# Editing a minibinder against a response regulator receiver domain

The target is a response regulator receiver domain-containing protein from Oxalobacteraceae. The binder has 94 residues. All structures and binding effects described here come from computation, not measurement.

Target sequence: MPTSSPRVLVVDDDCDVADFLTEALGLHGIQACCAYGGAEALQLVREFRPDALLLDLAMLNIDGFDVASAVRATGEVPYLVALSSCNAPATRARTLAAGFNAHLAKPASIDTIVSTLRSRPLPA

Starting design: DEERLFAHLSDPRVRKRAERLVQLYADYAGAYGMDGEEVRELFARALAGDREITPEELRERLLALAKPNRSARRQAEFFARFFERKLRRLVRRQ

Predicted structure:
Amino acid sequence: MPTSSPRVLVVDDDCDVADFLTEALGLHGIQACCAYGGAEALQLVREFRPDALLLDLAMLNIDGFDVASAVRATGEVPYLVALSSCNAPATRARTLAAGFNAHLAKPASIDTIVSTLRSRPLPA
Amino acid sequence: DEERLFAHLSDPRVRKRAERLVQLYADYAGAYGMDGEEVRELFARALAGDREITPEELRERLLALAKPNRSARRQAEFFARFFERKLRRLVRRQ
């Protein structure tokens, strides 16, 4: 059954985490590339044109909330999945209020991440 | 040449990177039902230069810790290869 592979941008300023997640997604048939910070993420959103972002919230300088705000300001609607080391309800509420479509606690299994990305609503 | 990979762990940059990679996998091991402490202890022995733990044996022992399901076993194999590749790249660039 042919399906278009989602194009996913993995964003984390910990390069080992970003590389690990990008490669793990590839094992599940997901086309992914990574950015090691918010500034690079914003550049790659324009160049790679991802269907979804897997976005670490706690980055230095330009954090995950800044990236989400900037992406939404362009009028583009990629699926935004927050990755957070904190699963507190206030953190989850803040991510949803900021326009993220899903919030996953780190560490989420790769199967959970893939399921979340593949459950995204397709644009009309 | 595989047995020499862990001999470079005395270099502070390589050791620091290796320790971060171990923590990363130990964090994800729990998501797949493996005991993160057992994973951490296995890697600590490998990082200490234990001659009984080659990269191949590390892979085999990680697979033994994985639960008998395809996803956990695939992730253990992936991490073992990811860890080895990242260390080789770091050693090459020092």
């Amino acid at each position: 059954m042919p399906t278009s592979s989602p194009r996913v941008l993995v964003v984390d300023d910990d390069c080992d985490v970003a590389d690990f997640l990008t490669e793990a997604l590839g094992l599940h048939g997901i086309q992914a590339c990574c950015a090691y910070g918010g500034a690079e993420a914003l550049q790659l959103v324009r160049e790679f044109r991802p269907d979804a972002l897997l976005l670490d919230l706690a980055m230095l300088n330009i954090d995950g909330f800044d990236v989400a705000s900037a992406v939404r300001a362009t009028g583009e609607v990629p699926y935004l999945v927050a990755l957070s080391s904190c699963n507190a309800p206030a953190t989850r509420a803040r991510t949803l209020a900021a326009g993220f479509n899903a919030h996953l606690a780190k560490p989420a299994s790769i199967d959970t991440i893939v399921s979340t990305l593949r459950s995204r609503p397709l644009p009309a | 040449d595989e047995e020499r990979l862990f001999a470079h762990l005395s270099d502070p940059r390589v050791r620091k990177r290796a320790e971060r990679l171990v923590q990363l996998y130990a964090d994800y091991a729990g998501a797949y039902g493996m005991d993160g402490e057992e994973v951490r202890e296995l890697f600590a022995r490998a990082l200490a230069g234990d001659r009984e733990i080659t990269p191949e044996e590390l892979r085999e022992r990680l697979l033994a810790l994985a639960k008998p399901n395809r996803s956990a076993r695939r992730q253990a194999e992936f991490f073992a290869r990811f860890f080895e590749r990242k260390l080789r790249r770091l050693v090459r660039r020092q």

The starting design meets the target with helices 2 and 5. Binder L24, Y28, F78, F79 and F82 gather around target F20, while A31 and Y32 lie near target S109. Binder R17, R20, R85 and K86 form salt bridges among the target's acidic D14, D16, D19 and E23. Each round edits the best design so far, called the parent sequence.

## Round 1: R17I and Y28W

Together, R17I and Y28W probably impair binding. The variant has no reliable modelled placement, so its contacts are unknown. On helix 2, isoleucine cannot keep R17's salt bridge to target D16, and tryptophan may be too bulky for Y28's place among target F20, L21, P107 and A108. The parent sequence stays.

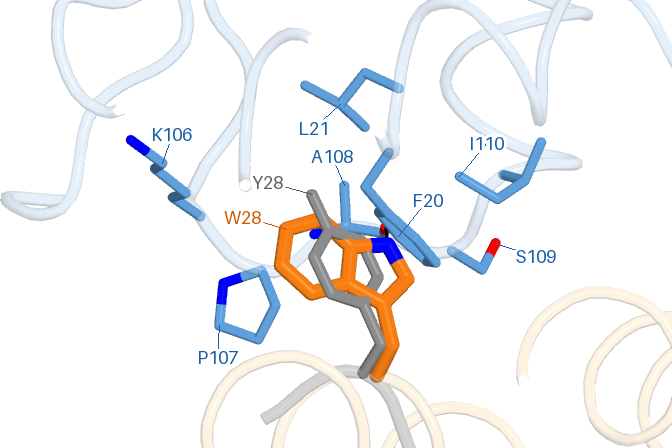
Y28W near target F20, L21, P107 and A108, with the old side chain gray, the new one orange and target residues blue. Only one of the repeated predictions is pictured each time, with dashes for its possible hydrogen bonds; the text counts only contacts that most of the models share.

## Round 2: R17Y, L24Q and F78M

With R17Y, L24Q and F78M, the binder is predicted to fall far short of the parent sequence, which is kept. Its placement is uncertain. The charge facing target D16 is again removed, glutamine puts a polar group beside target F20, and methionine replaces a ring that lay along target F20, E23, A24 and L27. Any of these could contribute.

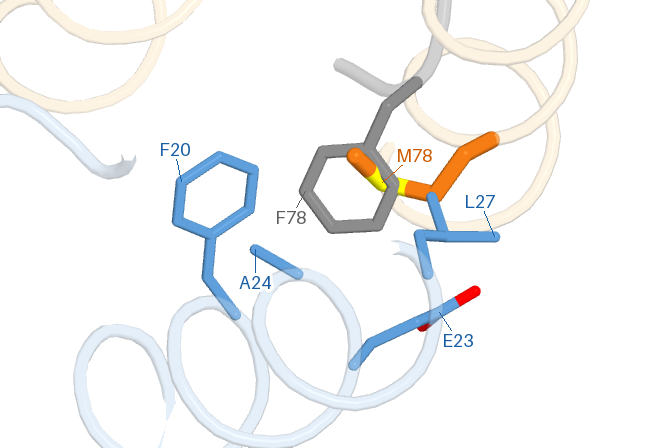
F78M with target F20, E23, A24 and L27.

## Round 3: F78I, R81Q and K86H

If F78I, R81Q and K86H are made, the binder is expected to outperform the parent sequence. All sit on helix 5. I78 keeps only target L27 from the old ring's contacts, and Q81 grazes the same residue. H86 trades lysine's salt bridges to target D16 and D19 for contact with F20 and a hydrogen bond to E23.

Binder F82 also gains target A24 and leaves D19, while Y32 gains a hydrogen bond to the backbone of target D111. The helix may sit better, though no single edit can be credited. All three are carried forward.

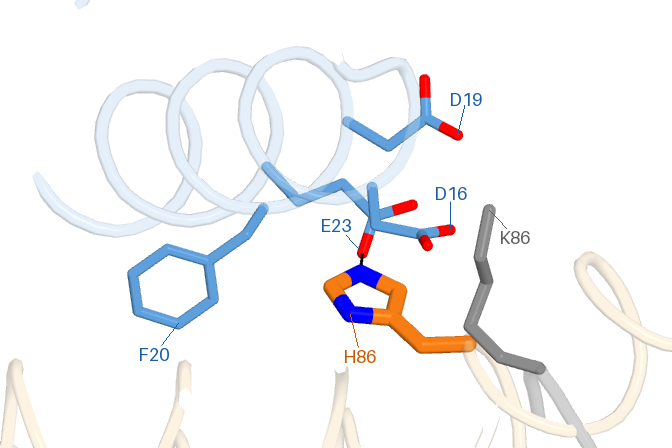
K86H with target D16, D19, F20 and E23.

## Round 4: D50G and Q75F

Modelled with the target, the variant carrying D50G and Q75F appears to be a much stronger binder. Loop position 50 makes no lasting contact before or after. On helix 5, Q75 touched target I110, whereas F75 has no consistent partner in this model.

Elsewhere, binder R20 gains a salt bridge to target D16, A31 reaches A108, and R74 hydrogen-bonds to H28, although Y28 and Y32 lose hydrophobic contacts. The edited residues' own contacts do not explain the gain. Both edits join the parent sequence.

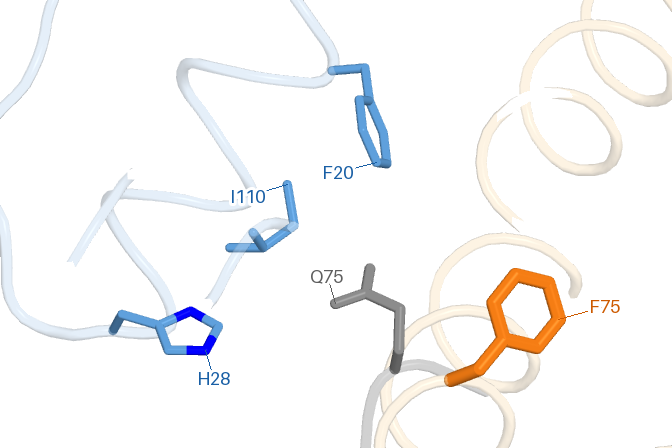
Q75F with target F20, H28 and I110.

## Round 5: L21I and F79L

L21I and F79L probably improve binding. On helix 2, I21 rests against target D16 as leucine did. On helix 5, L79 only brushes target F20, which phenylalanine contacted more fully. Binder Y28 regains target L21 and I110, suggesting that the reshaped side chains let their neighbours settle. Both edits are kept, and in this new parent sequence F75 contacts target F20 and I110.

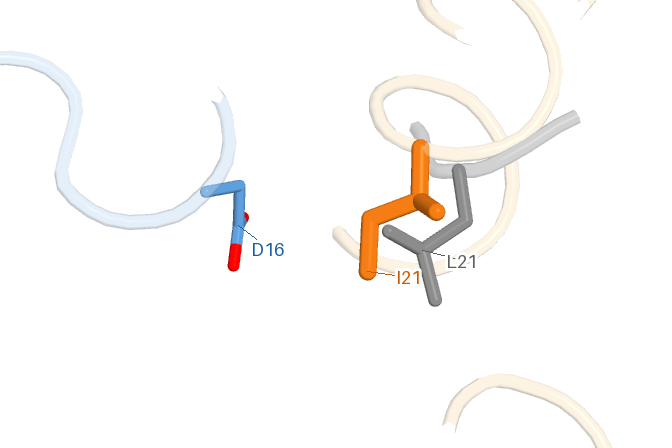
L21I beside target D16.

## Round 6: Y32Q and S71Y

The binder with Y32Q and S71Y underperforms the parent sequence in the predictions. On helix 2, Q32 preserves most of tyrosine's contacts with target S109, I110 and D111, but loses the hydrogen bond to the D111 backbone. Y71, on helix 5, skims target D111 just as serine did. The lost bond or glutamine's greater flexibility may matter. Neither edit is kept.

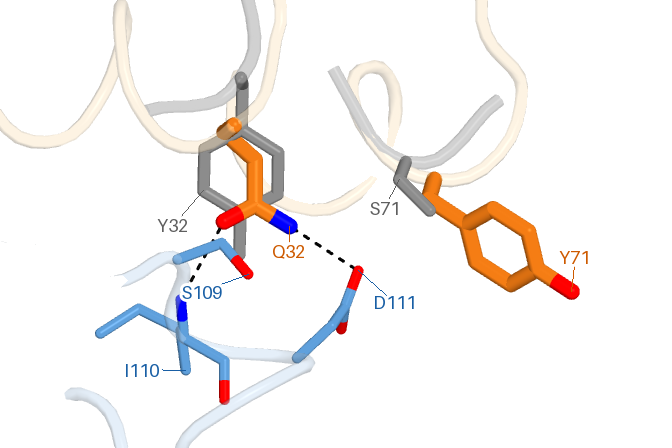
Y32Q and S71Y with target S109, I110 and D111.

## Round 7: R20H, D27W and F75M

Making R20H, D27W and F75M would leave the parent sequence much the better predicted binder, so it stays. Arginine's salt bridges to target D14 and D16 give way to a hydrogen bond with D14 and simple contact with D16. Histidine is shorter and usually neutral, a plausible handicap beside these acids. W27 touches target P107 as aspartate did, while M75 loses target F20 and hardly reaches I110.

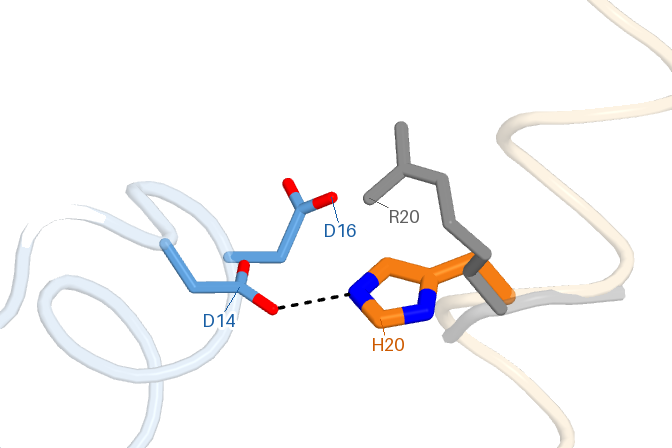
R20H with target D14 and D16.

## Round 8: R74A and F82H

The variant with R74A and F82H seems a much weaker binder when modelled, and is dropped. On helix 5, A74 no longer reaches target H28. H82 keeps target F20 and E23 but loses A24 and L27, a nonpolar patch that plausibly suits phenylalanine better. Binder H86 also loses its hydrogen bond to target E23.

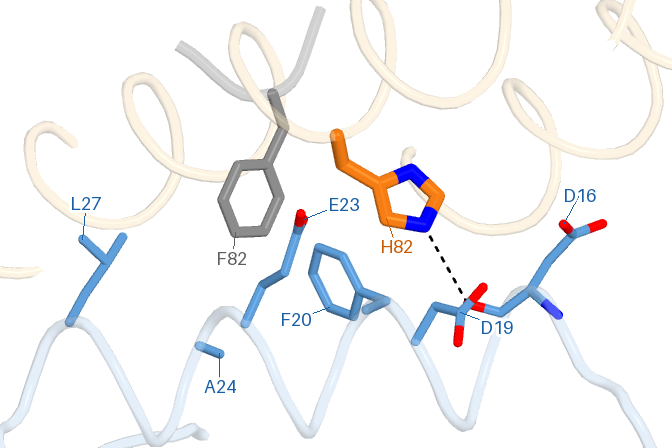
F82H with target F20, E23, A24 and L27.

## Round 9: L24V, Y28F and F82A

L24V, Y28F and F82A probably impair binding severely. V24 retains leucine's contacts with target V17 and F20. F28, lacking the hydroxyl, loses only target A108. A82 gives up target F20, A24 and L27, keeping just E23. Together with round 8, this suggests that position 82 needs a large hydrophobic side chain, although neither round isolates it. The parent sequence stays.

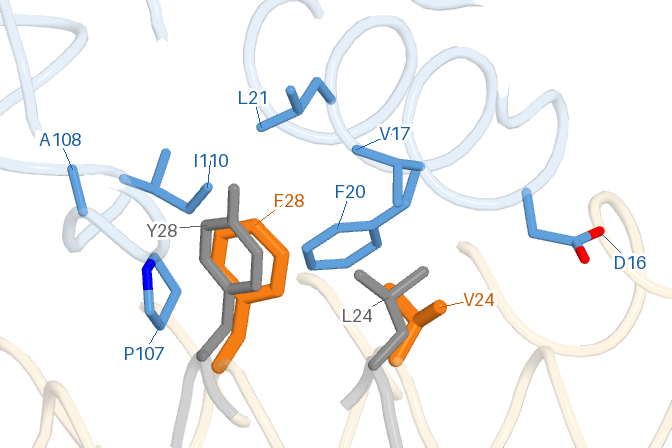
Y28F and L24V with target V17, F20, L21, P107, A108 and I110.

## Round 10: I53M and R70P

With I53M and R70P, predicted binding is about level with the parent sequence. Neither loop position 53 nor position 70 on helix 5 engages the target consistently, before or after, which may explain the tolerance. The edits are not carried forward.

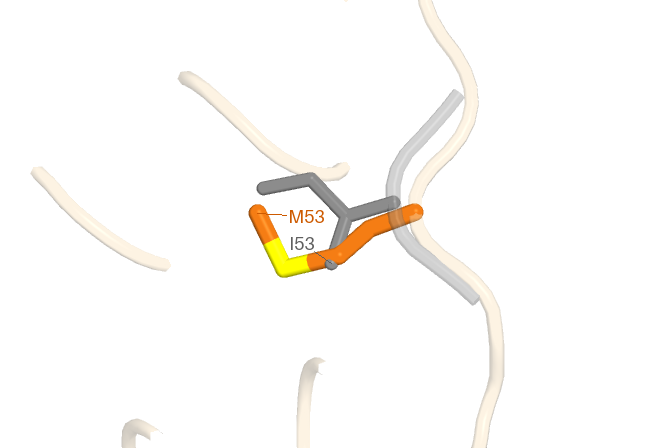
I53M, with no target residue close enough to be drawn.

## Round 11: R20K, L24M and Y32F

If R20K, L24M and Y32F go ahead, binding is expected to be far weaker, so the parent sequence is retained. The variant cannot be placed reliably, although these helix 2 edits look conservative. Lysine lacks the forked tip of the arginine that pairs with target D14 and D16. Methionine is more flexible than the leucine against target V17 and F20. Phenylalanine has no hydroxyl to offer near target I110 and D111, where Y32 hydrogen-bonds.

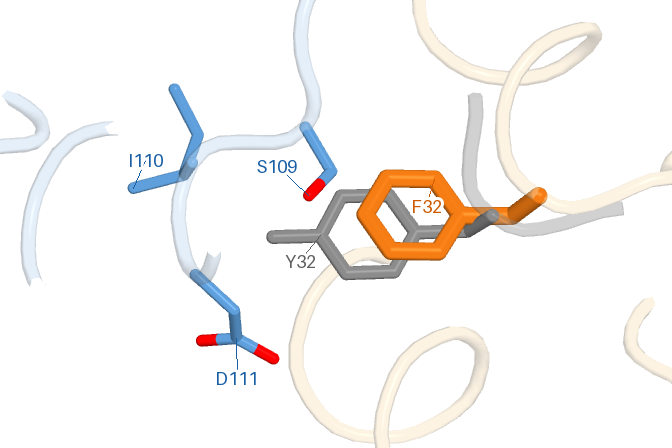
Y32F with target S109, I110 and D111.

## Round 12: A76I and Q81H

In the modelled complex, the variant with A76I and Q81H looks like a weaker binder. On helix 5, position 76 stays clear of the target, while H81 gains a hydrogen bond to target E23 and fuller contact with L27. However, binder F82 loses target A24 and L27, and F75 loses F20. Their neighbours I78 and L79 gain contacts, but apparently too little to compensate. Neither edit is kept.

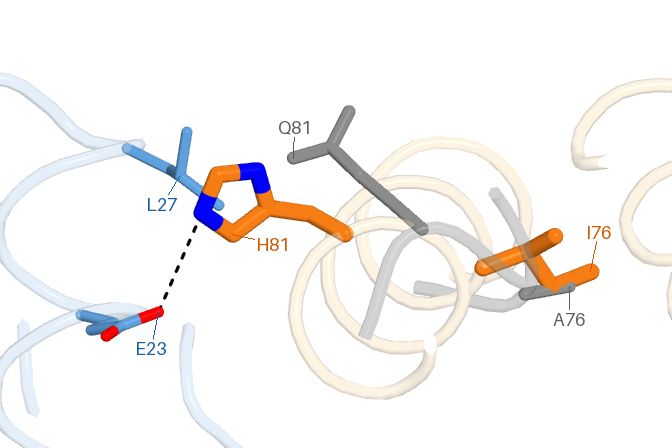
Q81H and A76I with target E23 and L27.

## Round 13: Y28L, R85W and H86Y

Y28L, R85W and H86Y probably weaken binding greatly, and no trustworthy complex emerges. Leucine may be too small to span target F20, L21, P107, A108 and I110 as Y28 does. On helix 5, bulky aromatics replace both R85, which forms a salt bridge with target E23, and H86, which hydrogen-bonds to it. The parent sequence stays.

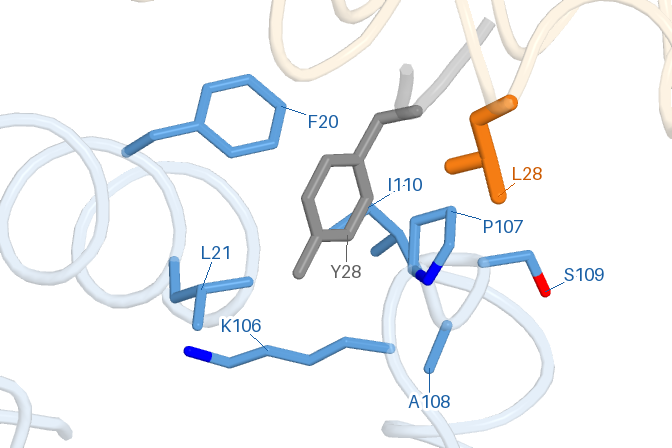
Y28L with target F20, L21, P107, A108 and I110.

## Round 14: A31E, R74Y and F75N

With A31E, R74Y and F75N, the binder is predicted to trail the parent sequence by a wide margin, and the edits are discarded. Its position on the target is unresolved. Glutamate may crowd the place where A31 meets target A108 and S109. Tyrosine replaces the arginine against target H28, and polar asparagine seems ill suited to target F20 and I110.

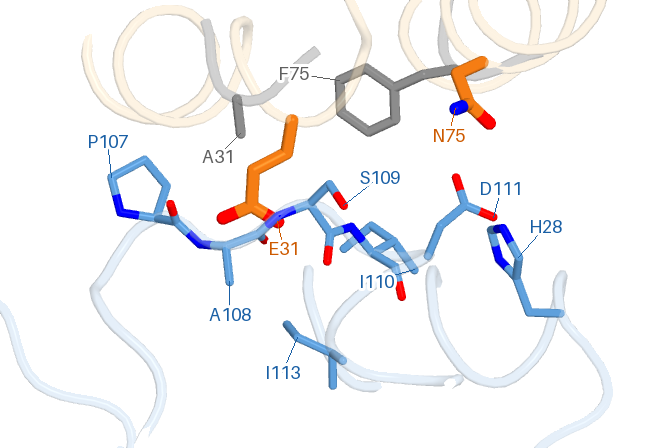
A31E and F75N, laid onto the parent sequence's pose, with target H28, A108, S109 and I110.

## Round 15: R17Q and I21N

Making R17Q and I21N would leave the parent sequence far ahead in predicted binding, so it is kept. Neutral Q17 loses the salt bridge to target D16, although N21 still touches that residue. Binder R20 also loses its salt bridge to target D14. A weaker hold on this acidic patch is a likely cause.

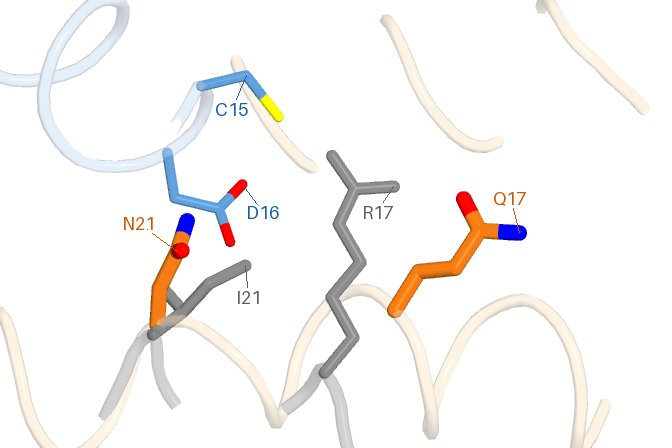
I21N and R17Q with target C15 and D16.

## Round 16: I21A and I78Q

The variant with I21A and I78Q appears much weaker when modelled with the target, and is set aside. Short A21 no longer reaches target D16. Q78 still meets target L27, but offers a polar side chain to a hydrophobic one. Binder F82 again loses target A24 and L27, and Y28 loses A108, suggesting that these isoleucines help position their neighbours.

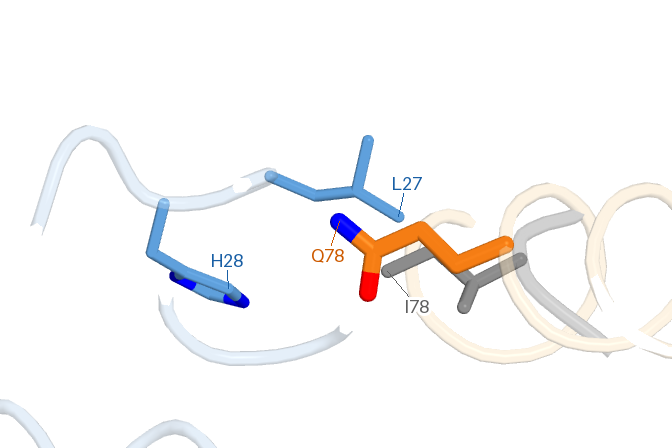
I78Q with target L27 and H28.

## The final design

The best design is the parent sequence from round 5, carrying L21I, D50G, Q75F, F78I, F79L, R81Q and K86H. It is predicted to bind far better than the start, with a confidently modelled interface.

Final sequence: DEERLFAHLSDPRVRKRAERIVQLYADYAGAYGMDGEEVRELFARALAGGREITPEELRERLLALAKPNRSARRFAEILAQFFERHLRRLVRRQ

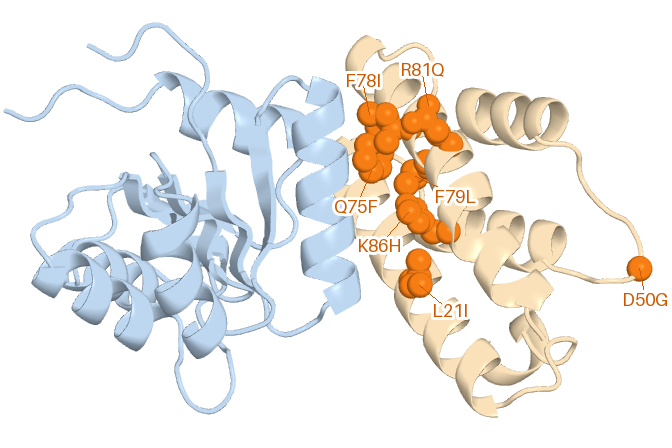
The whole final complex, with the target pale blue, the binder pale orange and side chains that differ from the start as orange spheres.

## What the target wants

Because edits came in groups, preferences at individual positions are inferences. The predictions favor a hydrophobic centre around target F20. Binder Y28 spans from there to the P107 loop, F82 extends to target A24 and L27, and L24, Y25, F75 and I78 fill in around them. Position 31 appears best kept small, and position 21 suits isoleucine.

At the edges, the predictions favor arginines at binder positions 17 and 20 for target D14 and D16, R85 and H86 for target E23, and R74 beside target H28. Binder Y32 supplies hydrogen bonds to target I110 and D111.

They disfavor removing the charges that face the acidic patches, shrinking the central aromatics or making the hydrophobic contacts polar. A new contact also seems a poor bargain when it comes with the loss of F82's hold on target A24 and L27.